Ranking antibody variants against a DUF952 protein

The target was a DUF952 domain-containing protein from Chitinophagaceae: MDSQVIYHLTTVEEWEDAQDKGSYEPPSFQREGFVHCCTQEQLESVQERHFKGQENLVKLVIDPSLLNQKLQYDRDEQLQQEFPHVYGPLNLSAVIEIVFLAPITSDKENIDNRRVD

The starting binder was an antibody Fv: VH: EVQLVQSGAEVKKPGSSVKVSCKASGYTFTRYYISWVRQAPGQGLEWMGEIFIANGKTYYAQKFQGRVTITADESTSTAYMELSSLRSEDTAVYYCARREIHSLSVLDYWGQGTLVTVSS VL: NFMLTQPHSVSESPGKTVTISCTRSSGKIARFDVQWYQQRPGSAPTTVIYRKDRRPSGVPDRFSGSIDSSSNSASLTISGLKTEDEADYYCQSADYSIRALVFGGGTKLTVL

Predicted structure:
């Protein structure tokens, strides 16, 4: 029950589309077969590497105990880190909070310190 | 059925505080946000802020930052909105409303409203 | 930041159809959810449309929502008008740049 939450970064548009469809499959899902997630400690790096300057970015807060698909930590050889991957469509019921994130520019703080709340 | 039942009307003096309650029933309280929206006489709806019940996280409209405090008591399924340093322009009906966690914007059920009158 | 602009008032006869517009000042309205709320005099708002065109359970199908990308607006359409439809109507969306909910100014519908 007291599982550490994991996170997925996406756009408002992709998340709203998922609600229409009843499950979430990011664009990369068709090629890779899993949903890329990250831990709290990995968030800043993920946002900076993949979403720099992205408008309308949202953080999905995911409770792993509510996932209906396999959660597996896979190693990224370039980063020498293990990342949580959800092997299947992300069930919406596992998303327990949605947080809007301000864009990161080259001079911005990490994403946790940039939340407007 | 989902219900949000708010506390009764209040009359307050300028400079004081008011705390409005919103008791939820008919659903799993911890799985939703509670938003607070006010409406001054003859005016439109104005969002004040919200709380996610499960973790207590709050978000406030910039206009109210520093004056509004939103809390919840999970054991009683009750959310609260406290507005401090009241002024006459804070005279309004205050509503609580439930927000779906899967949408950033959808308010699906509303409380009946609480009239707060601020007068000297 | 953006604004949602609604006509101040509209009127129409019972049995007819009325359309209430909601124009977004910046950013494409079609990319975001739009809600519509009905507020009868002296009552709390109730949700009549969510996510652009969806009706909550219990809302008659004579209420419908739509999006017009060319005018960057949403519309609430009420067909077969009844006297109980006389109310204020508000559109609403989120402003993600400031993490806030934004309401239109409201439209008073009079059923003559």
């Amino acid at each position: 029950m007291d599982s550490q939450v994991i996170y997925h970064l996406t756009t408002v548009e992709e998340w709203e589309d998922a609600q229409d469809k009843g499950s979430y499959e990011p664009p990369s899902f068709q090629r890779e077969g899993f949903v890329h997630c990250c831990t709290q400690e990995q968030l800043e790096s993920v946002q900076e590497r993949h979403f720099k300057g992205q408008e309308n970015l949202v953080k999905l807060v995911i409770d792993p105990s509510l996932l209906n698909q396999k959660l597996q930590y896979d190693r990224d050889e370039q980063l020498q880190q293990e990342f949580p991957h959800v092997y299947g469509p992300l069930n919406l019921s596992a998303v327990i909070e949605i947080v809007f994130l301000a864009p990161i520019t080259s001079d911005k703080e990490n994403i946790d310190n940039r939340r407007v709340d | 059925e989902v219900q949000l039942v708010q506390s009764g009307a209040e009359v307050k003096k300028p400079g004081s505080s008011v705390k409005v309650s919103c008791k939820a029933s008919g659903y799993t309280f911890t799985r939703y946000y509670i938003s607070w929206v006010r409406q001054a006489p003859g005016q439109g709806l104005e969002w004040m802020g919200e709380i996610f019940i499960a973790n207590g996280k709050t978000y406030y409209a910039q206009k109210f930052q520093g004056r509004v405090t939103i809390t919840a008591d999970e054991s009683t399924s009750t959310a609260y909105m406290e507005l401090s340093s009241l002024r006459s322009e804070d005279t309004a009906v205050y509503y609580c409303a439930r927000r779906e966690i899967h949408s950033l914007s959808v308010l699906d059920y509303w409380g009946q409203g609480t009239l707060v009158t601020v007068s000297s | 930041n953006f604004m949602l602009t609604q006509p101040h008032s509209v009127s129409e006869s019972p049995g007819k159809t009325v359309t209430i517009s909601c124009t977004r000042s910046s950013g494409k309205i079609a990319r975001f959810d739009v809600q519509w709320y009905q507020q009868r005099p002296g009552s709390a708002p109730t949700t009549v449309i969510y996510r652009k065109d969806r009706r909550p359970s219990g809302v008659p199908d004579r209420f419908s929502g739509s999006i017009d990308s060319s005018s960057n607006s949403a519309s609430l359409t009420i067909s077969g008008l009844k006297t109980e439809d006389e109310a204020d109507y508000y559109c609403q969306s989120a402003d993600y740049s400031i993490r806030a909910l934004v309401f239109g100014g409201g439209t008073k519908l009079t059923v003559l």

The site included a target helix bearing V12, E13, W15, E16, Q19 and D20, the stretch from E55 to V58, and the segment from L92 to P103. The heavy chain lay mainly against target W15, Q19 and L92 to I98, while the light chain met the helix's acidic residues, along with V12, N56 and F100. Residues are numbered sequentially along each chain, and those labelled heavy or light belong to the antibody. All structures and binding effects described here were computed, and none was measured.

The first variant combined heavy S103Y with light R99L. The serine had made a backbone hydrogen bond to target Q19, and the arginine had grazed target F100. The pair ranked lower than the start, which remained the working design. The model could not place the variant reliably, so its contacts offered no explanation.

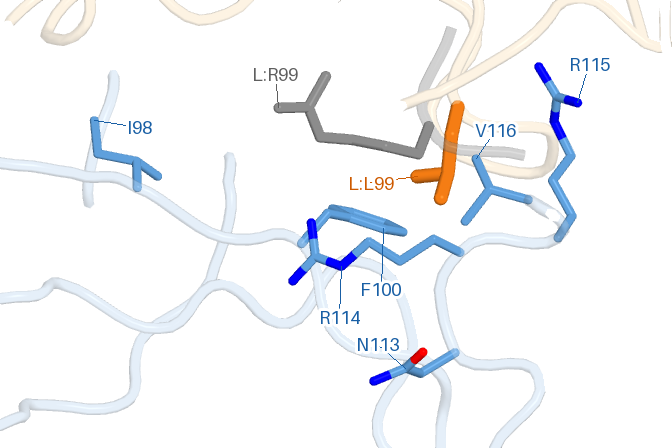
Light R99L near target I98, F100 and N113 to V116, with the old side chain gray, the new one orange and target residues blue. In every panel, a dashed line is a polar contact in that particular model; the text follows the consensus of the predictions, so the two can differ.

Heavy Y33N and light Y96H replaced two tyrosines, the first just reaching target E97 and I98, the second resting on target V12 and F100. This variant was less likely to bind, by the model. Its pose was uncertain, although smaller, more polar side chains may have covered the hydrophobic surface less well.

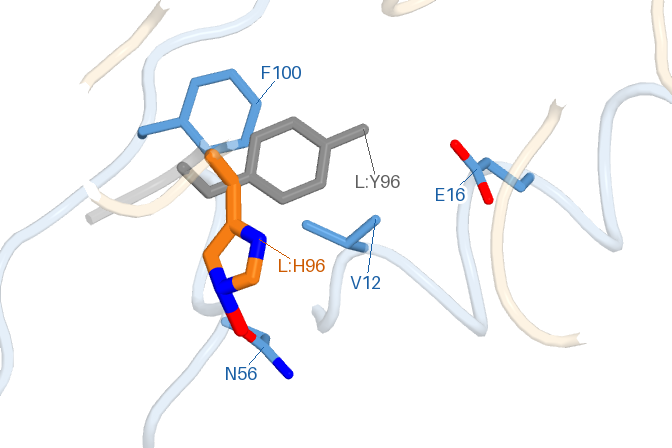
Light Y96H with target V12, E16, N56 and F100.

Next came heavy R31K with heavy S103G. The arginine had skimmed target L66 and I96, and the serine had its backbone bond to target Q19. The variant came out behind in the prediction, with no dependable pose. Glycine may have loosened the loop, but its effect could not be separated from the lysine's.

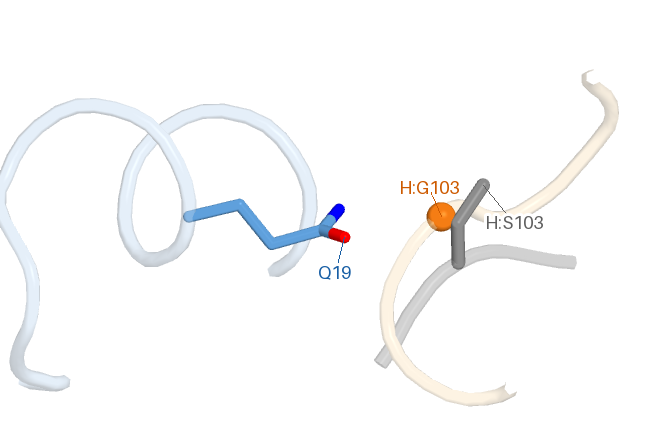
Heavy S103G beside target Q19.

Light R31Y and light R51T exchanged an arginine salt-bridged to target E13 and another lying against target Q19. Predicted affinity was lower. No trustworthy structure emerged, but removing positive charges opposite an acidic helix was a plausible cost.

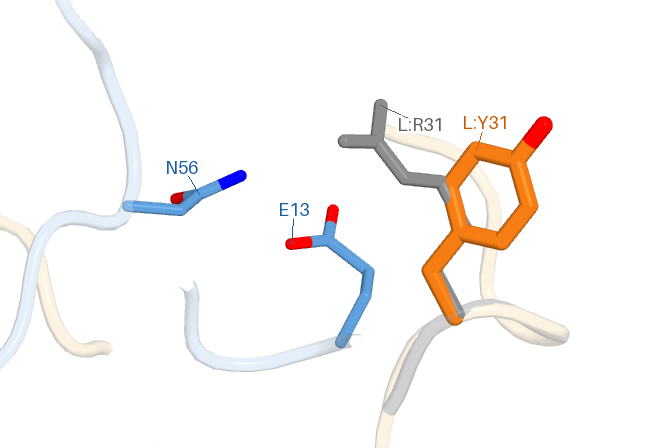
Light R31Y, overlaid on the earlier pose, with target E13 and N56.

Heavy Y59W was paired with light F32V. The tyrosine had hydrogen-bonded to target E97 and touched D117, while the phenylalanine had leaned on target V12 and N56. The combination was predicted to be damaging. Its placement was too doubtful to show which mutation was responsible.

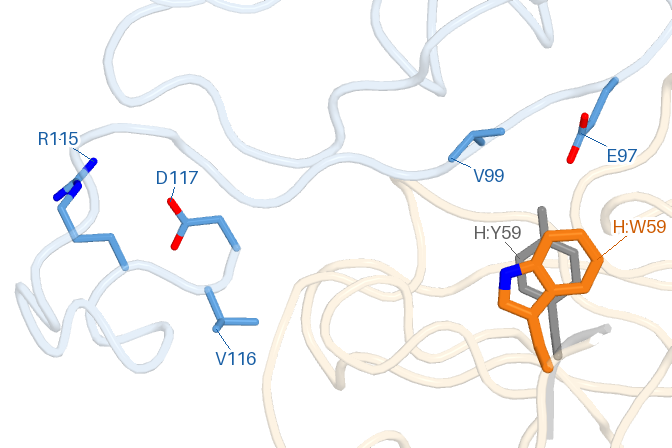
Heavy Y59W with target E97, V99 and R115 to D117.

Heavy K57N and light R99H were also made on the starting sequence. The lysine had sat near the like charge of target R115, and the arginine had made only glancing contact with target F100. This variant ranked far higher and became the working design. Light H99 now lay against F100, while heavy N57 brushed target E97. Elsewhere, heavy F52 lost target I96 and heavy H102 lost its backbone bond to target Q19. Ring packing, relief of repulsion or both could have supplied the gain.

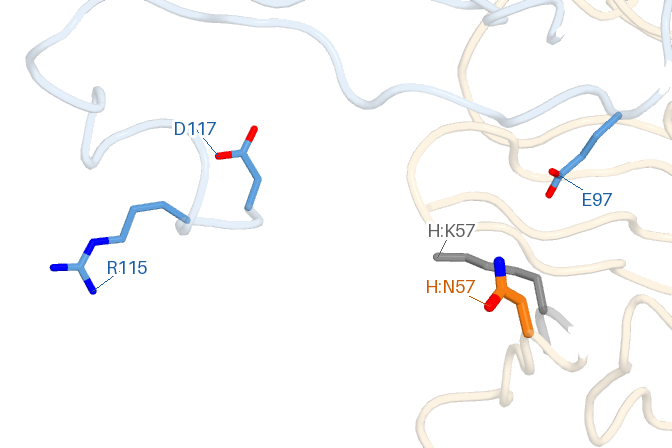
Heavy K57N with target E97, R115 and D117.

On that background, light R31Y and light R54S replaced arginines that formed salt bridges with target E13 and D20, respectively. Predicted affinity was far lower, and the model found no convincing pose. As in the earlier pair containing light R31Y, lost attraction to the acidic helix was a likely cause.

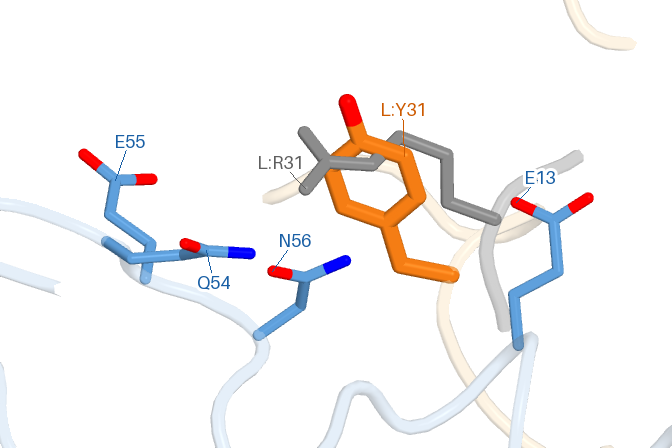
Light R31Y with target E13, Q54, E55 and N56.

Heavy H102R was tested alone. The histidine had nestled against target W15, L92 and V95, hydrogen-bonding to the backbone of the last two. The variant came out far behind in the prediction. Arginine kept a backbone bond to W15 and still touched W15 and L92, but it lost the V95 packing and the bonds to L92 and V95. A new salt bridge from light K52 to target E16 did not compensate, suggesting that this niche depended on the histidine's compact shape and bonding geometry.

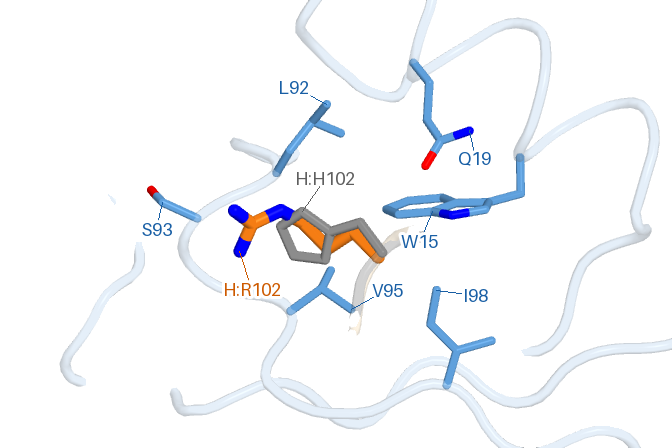
Heavy H102R among target W15, Q19, L92, S93, V95 and I98.

Light D33S changed an aspartate that touched target E16 and made a backbone hydrogen bond to it, holding two negative charges close together. By the model, the variant was far more likely to bind, and it became the working design. Serine hydrogen-bonded to E16 without bringing a charge, so the benefit probably came from ending the repulsion. Heavy H102 also regained its bond to target Q19, and light F32 reached target E55. Light R51 traded a bond to the E16 backbone for packing, and heavy L104 left target F100.

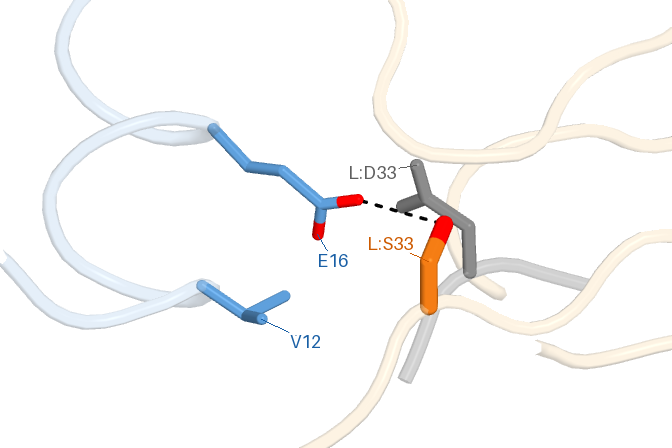
Light D33S beside target V12 and E16.

The next variant joined heavy N57K, a return to lysine, with light Y96L. The asparagine had scarcely touched target E97, and the tyrosine had covered target V12 and F100. The pair was predicted to be advantageous, and both mutations were carried forward. Leucine fitted against target N56, L57 and F100, whereas the lysine had no lasting contact. Light A94 also met F100, and light R51 recovered its bond to the target E16 backbone. The contacts pointed to repacking around the leucine, although no variant isolated it.

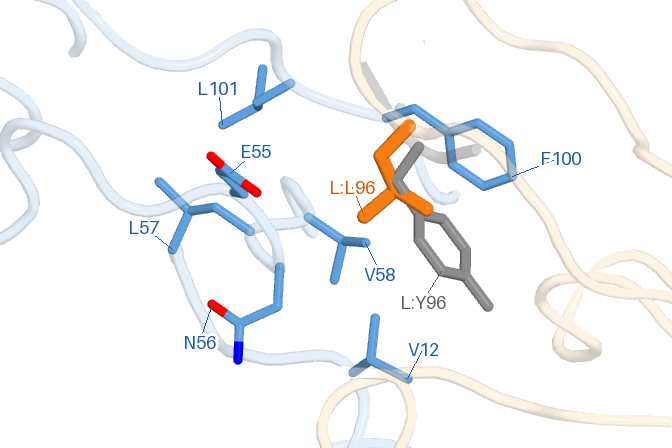
Light Y96L with target V12, E55 to V58, F100 and L101.

Light G27D and light R54Y altered a glycine at the fringe of target E55 and an arginine salt-bridged to target D20. The ranking was about level, and the working design was kept. Tyrosine lay against D20 and hydrogen-bonded to it, perhaps standing in for the salt bridge. The aspartate brought a like charge up to E55, which a new salt bridge from light R31 to E55 may have offset.

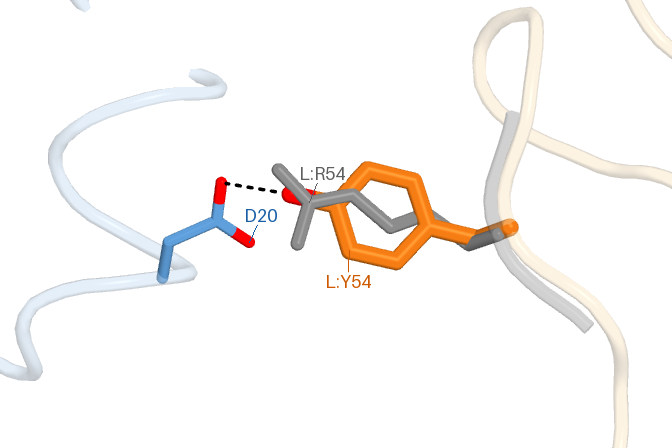
Light R54Y beside target D20.

Light F32Y and light L96F enlarged two side chains, the first touching target E55 and N56, the second target N56, L57 and F100. They were predicted to be tolerated, with no clear gain, and were not retained. The new phenylalanine added target V12 and V58, while the tyrosine lost E55. Either both changes were neutral or their effects cancelled.

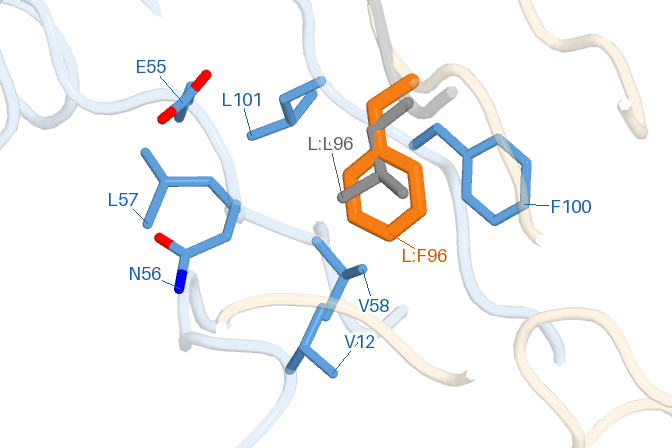
Light L96F with target V12, E55 to V58, F100 and L101.

Light H99F swapped the histidine resting on target F100 for a nonpolar ring. It ranked far lower. Phenylalanine still met F100 and also reached target R114, while heavy L104 gained F100 and heavy H102 lost its bond to target Q19. These shifts did not readily explain so large a drop, though histidine's smaller size or polarity may have mattered.

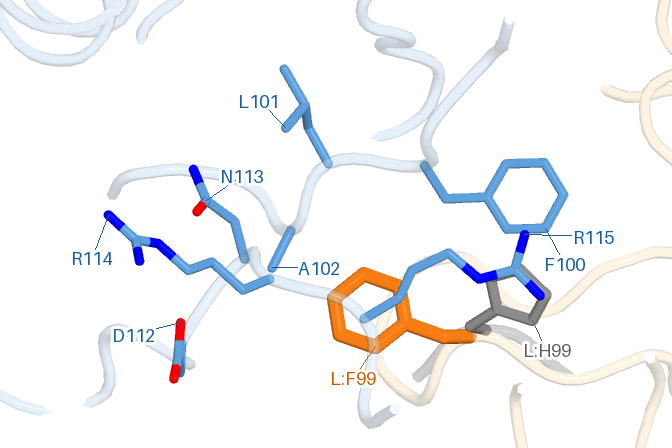
Light H99F with target F100 to A102 and D112 to R115.

Light R51H replaced an arginine that touched target E16, bonded to its backbone and formed a salt bridge with target D20. Predicted affinity was essentially unchanged, and the arginine stayed. Histidine lay against target E16 and Q19 and hydrogen-bonded to D20, while heavy L104, light R54 and light L96 gained packing. Together these contacts apparently made up for the salt bridge.

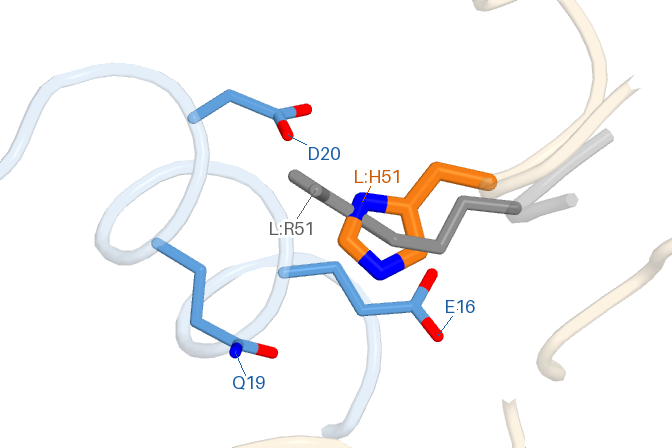
Light R51H facing target E16, Q19 and D20.

Light A94L and light L96P changed two residues bordering target F100, the second of which also touched N56 and L57. This variant came out behind in the prediction. Both new residues met target V12 and F100, and packing grew elsewhere, but proline did not reach L57. Light R31 also lost target N56, light F32 lost target E55, and light R51 lost its bond to the target E16 backbone. Added bulk or a stiffer loop may have drawn the light chain away from the N56 region.

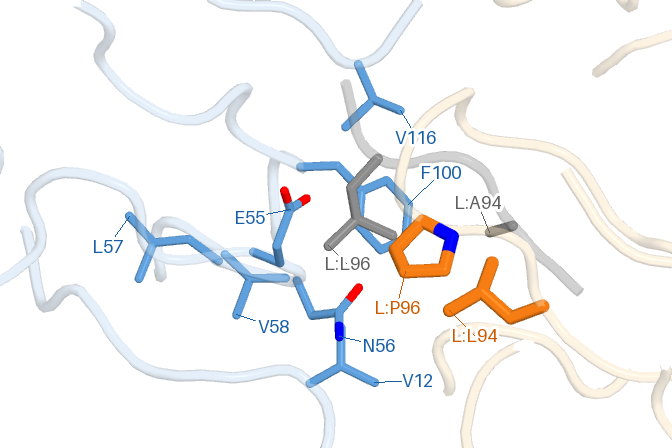
Light A94L and L96P with target V12, E55 to V58, F100 and V116.

Light R51N was combined with light H99D, altering the arginine at target E16 and D20 and the histidine on target F100. The model made this variant far less likely to bind. The pose moved, asparagine kept only packing against E16, and aspartate found no stable partner. Other losses included the bond from light S33 to E16. Uncovering F100 and making the binder more negative could both have contributed.

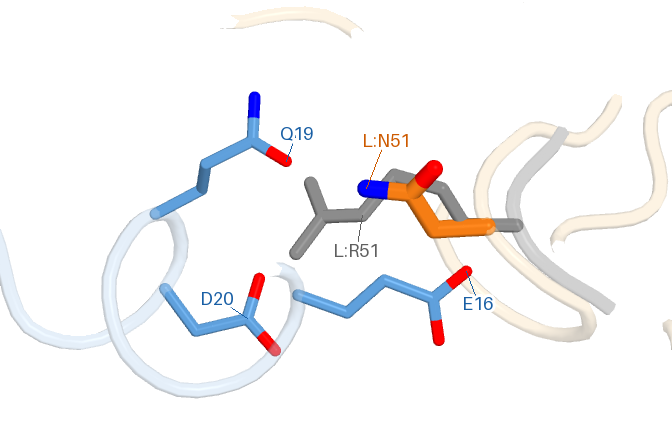
Light R51N facing target E16, Q19 and D20.

Light R51K and light K52D changed the same arginine at target E16 and D20, plus a neighbouring lysine with no persistent contact. The pair was predicted to be severely damaging. The new lysine only grazed target E16, Q19 and D20, the aspartate made no steady contact, and light F32 lost target E55. Lysine probably could not reproduce arginine's bonds, and the acidic helix may have repelled the aspartate from a distance.

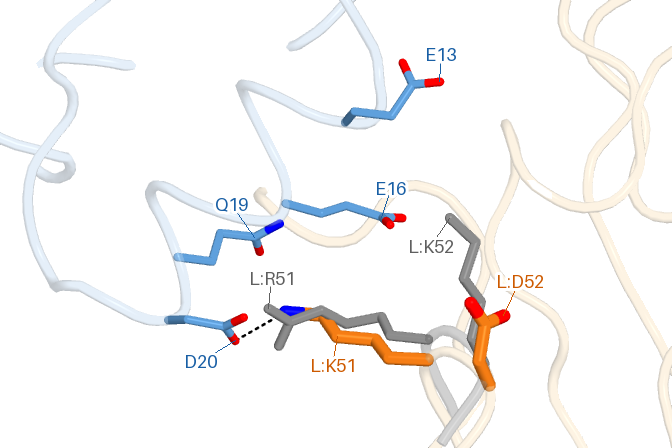
Light R51K and K52D with target E13, E16, Q19 and D20.

The best design carried light D33S, Y96L and R99H, with the heavy chain back at its starting sequence. It ranked far higher than the start, and its interface was predicted with confidence.

Its sequence was: VH: EVQLVQSGAEVKKPGSSVKVSCKASGYTFTRYYISWVRQAPGQGLEWMGEIFIANGKTYYAQKFQGRVTITADESTSTAYMELSSLRSEDTAVYYCARREIHSLSVLDYWGQGTLVTVSS VL: NFMLTQPHSVSESPGKTVTISCTRSSGKIARFSVQWYQQRPGSAPTTVIYRKDRRPSGVPDRFSGSIDSSSNSASLTISGLKTEDEADYYCQSADLSIHALVFGGGTKLTVL

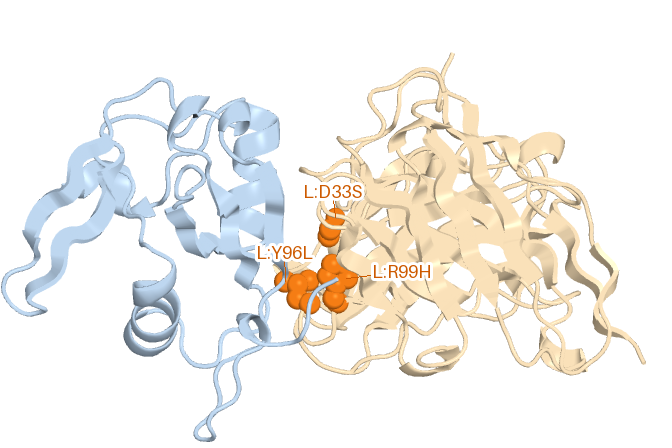
The final complex, with the target pale blue, the binder pale orange and side chains that differ from the start as orange spheres.

The predictions favored a binder that combined close packing with respect for the target's negative charge. In the heavy chain, histidine at 102 suited the niche at target W15, L92 and V95, flanked by hydrophobic heavy I101 and L104. Around target F100, the preferred set was histidine at light 99, alanine at light 94 and leucine at light 96, where phenylalanine was tolerated alongside light F32Y. Opposite the acidic helix, the model preferred a small neutral hydrogen-bonding residue at light 33 and side chains at light 51 and 54 able to bond to target D20, with arginine retained at light 31.

The clearest things to avoid, by the model, were aspartate at light 33, arginine at heavy 102 and phenylalanine at light 99. Paired mutations also argued against stripping several positive charges from the light chain's contact loops, and against combining bulk at light 94 with proline at light 96.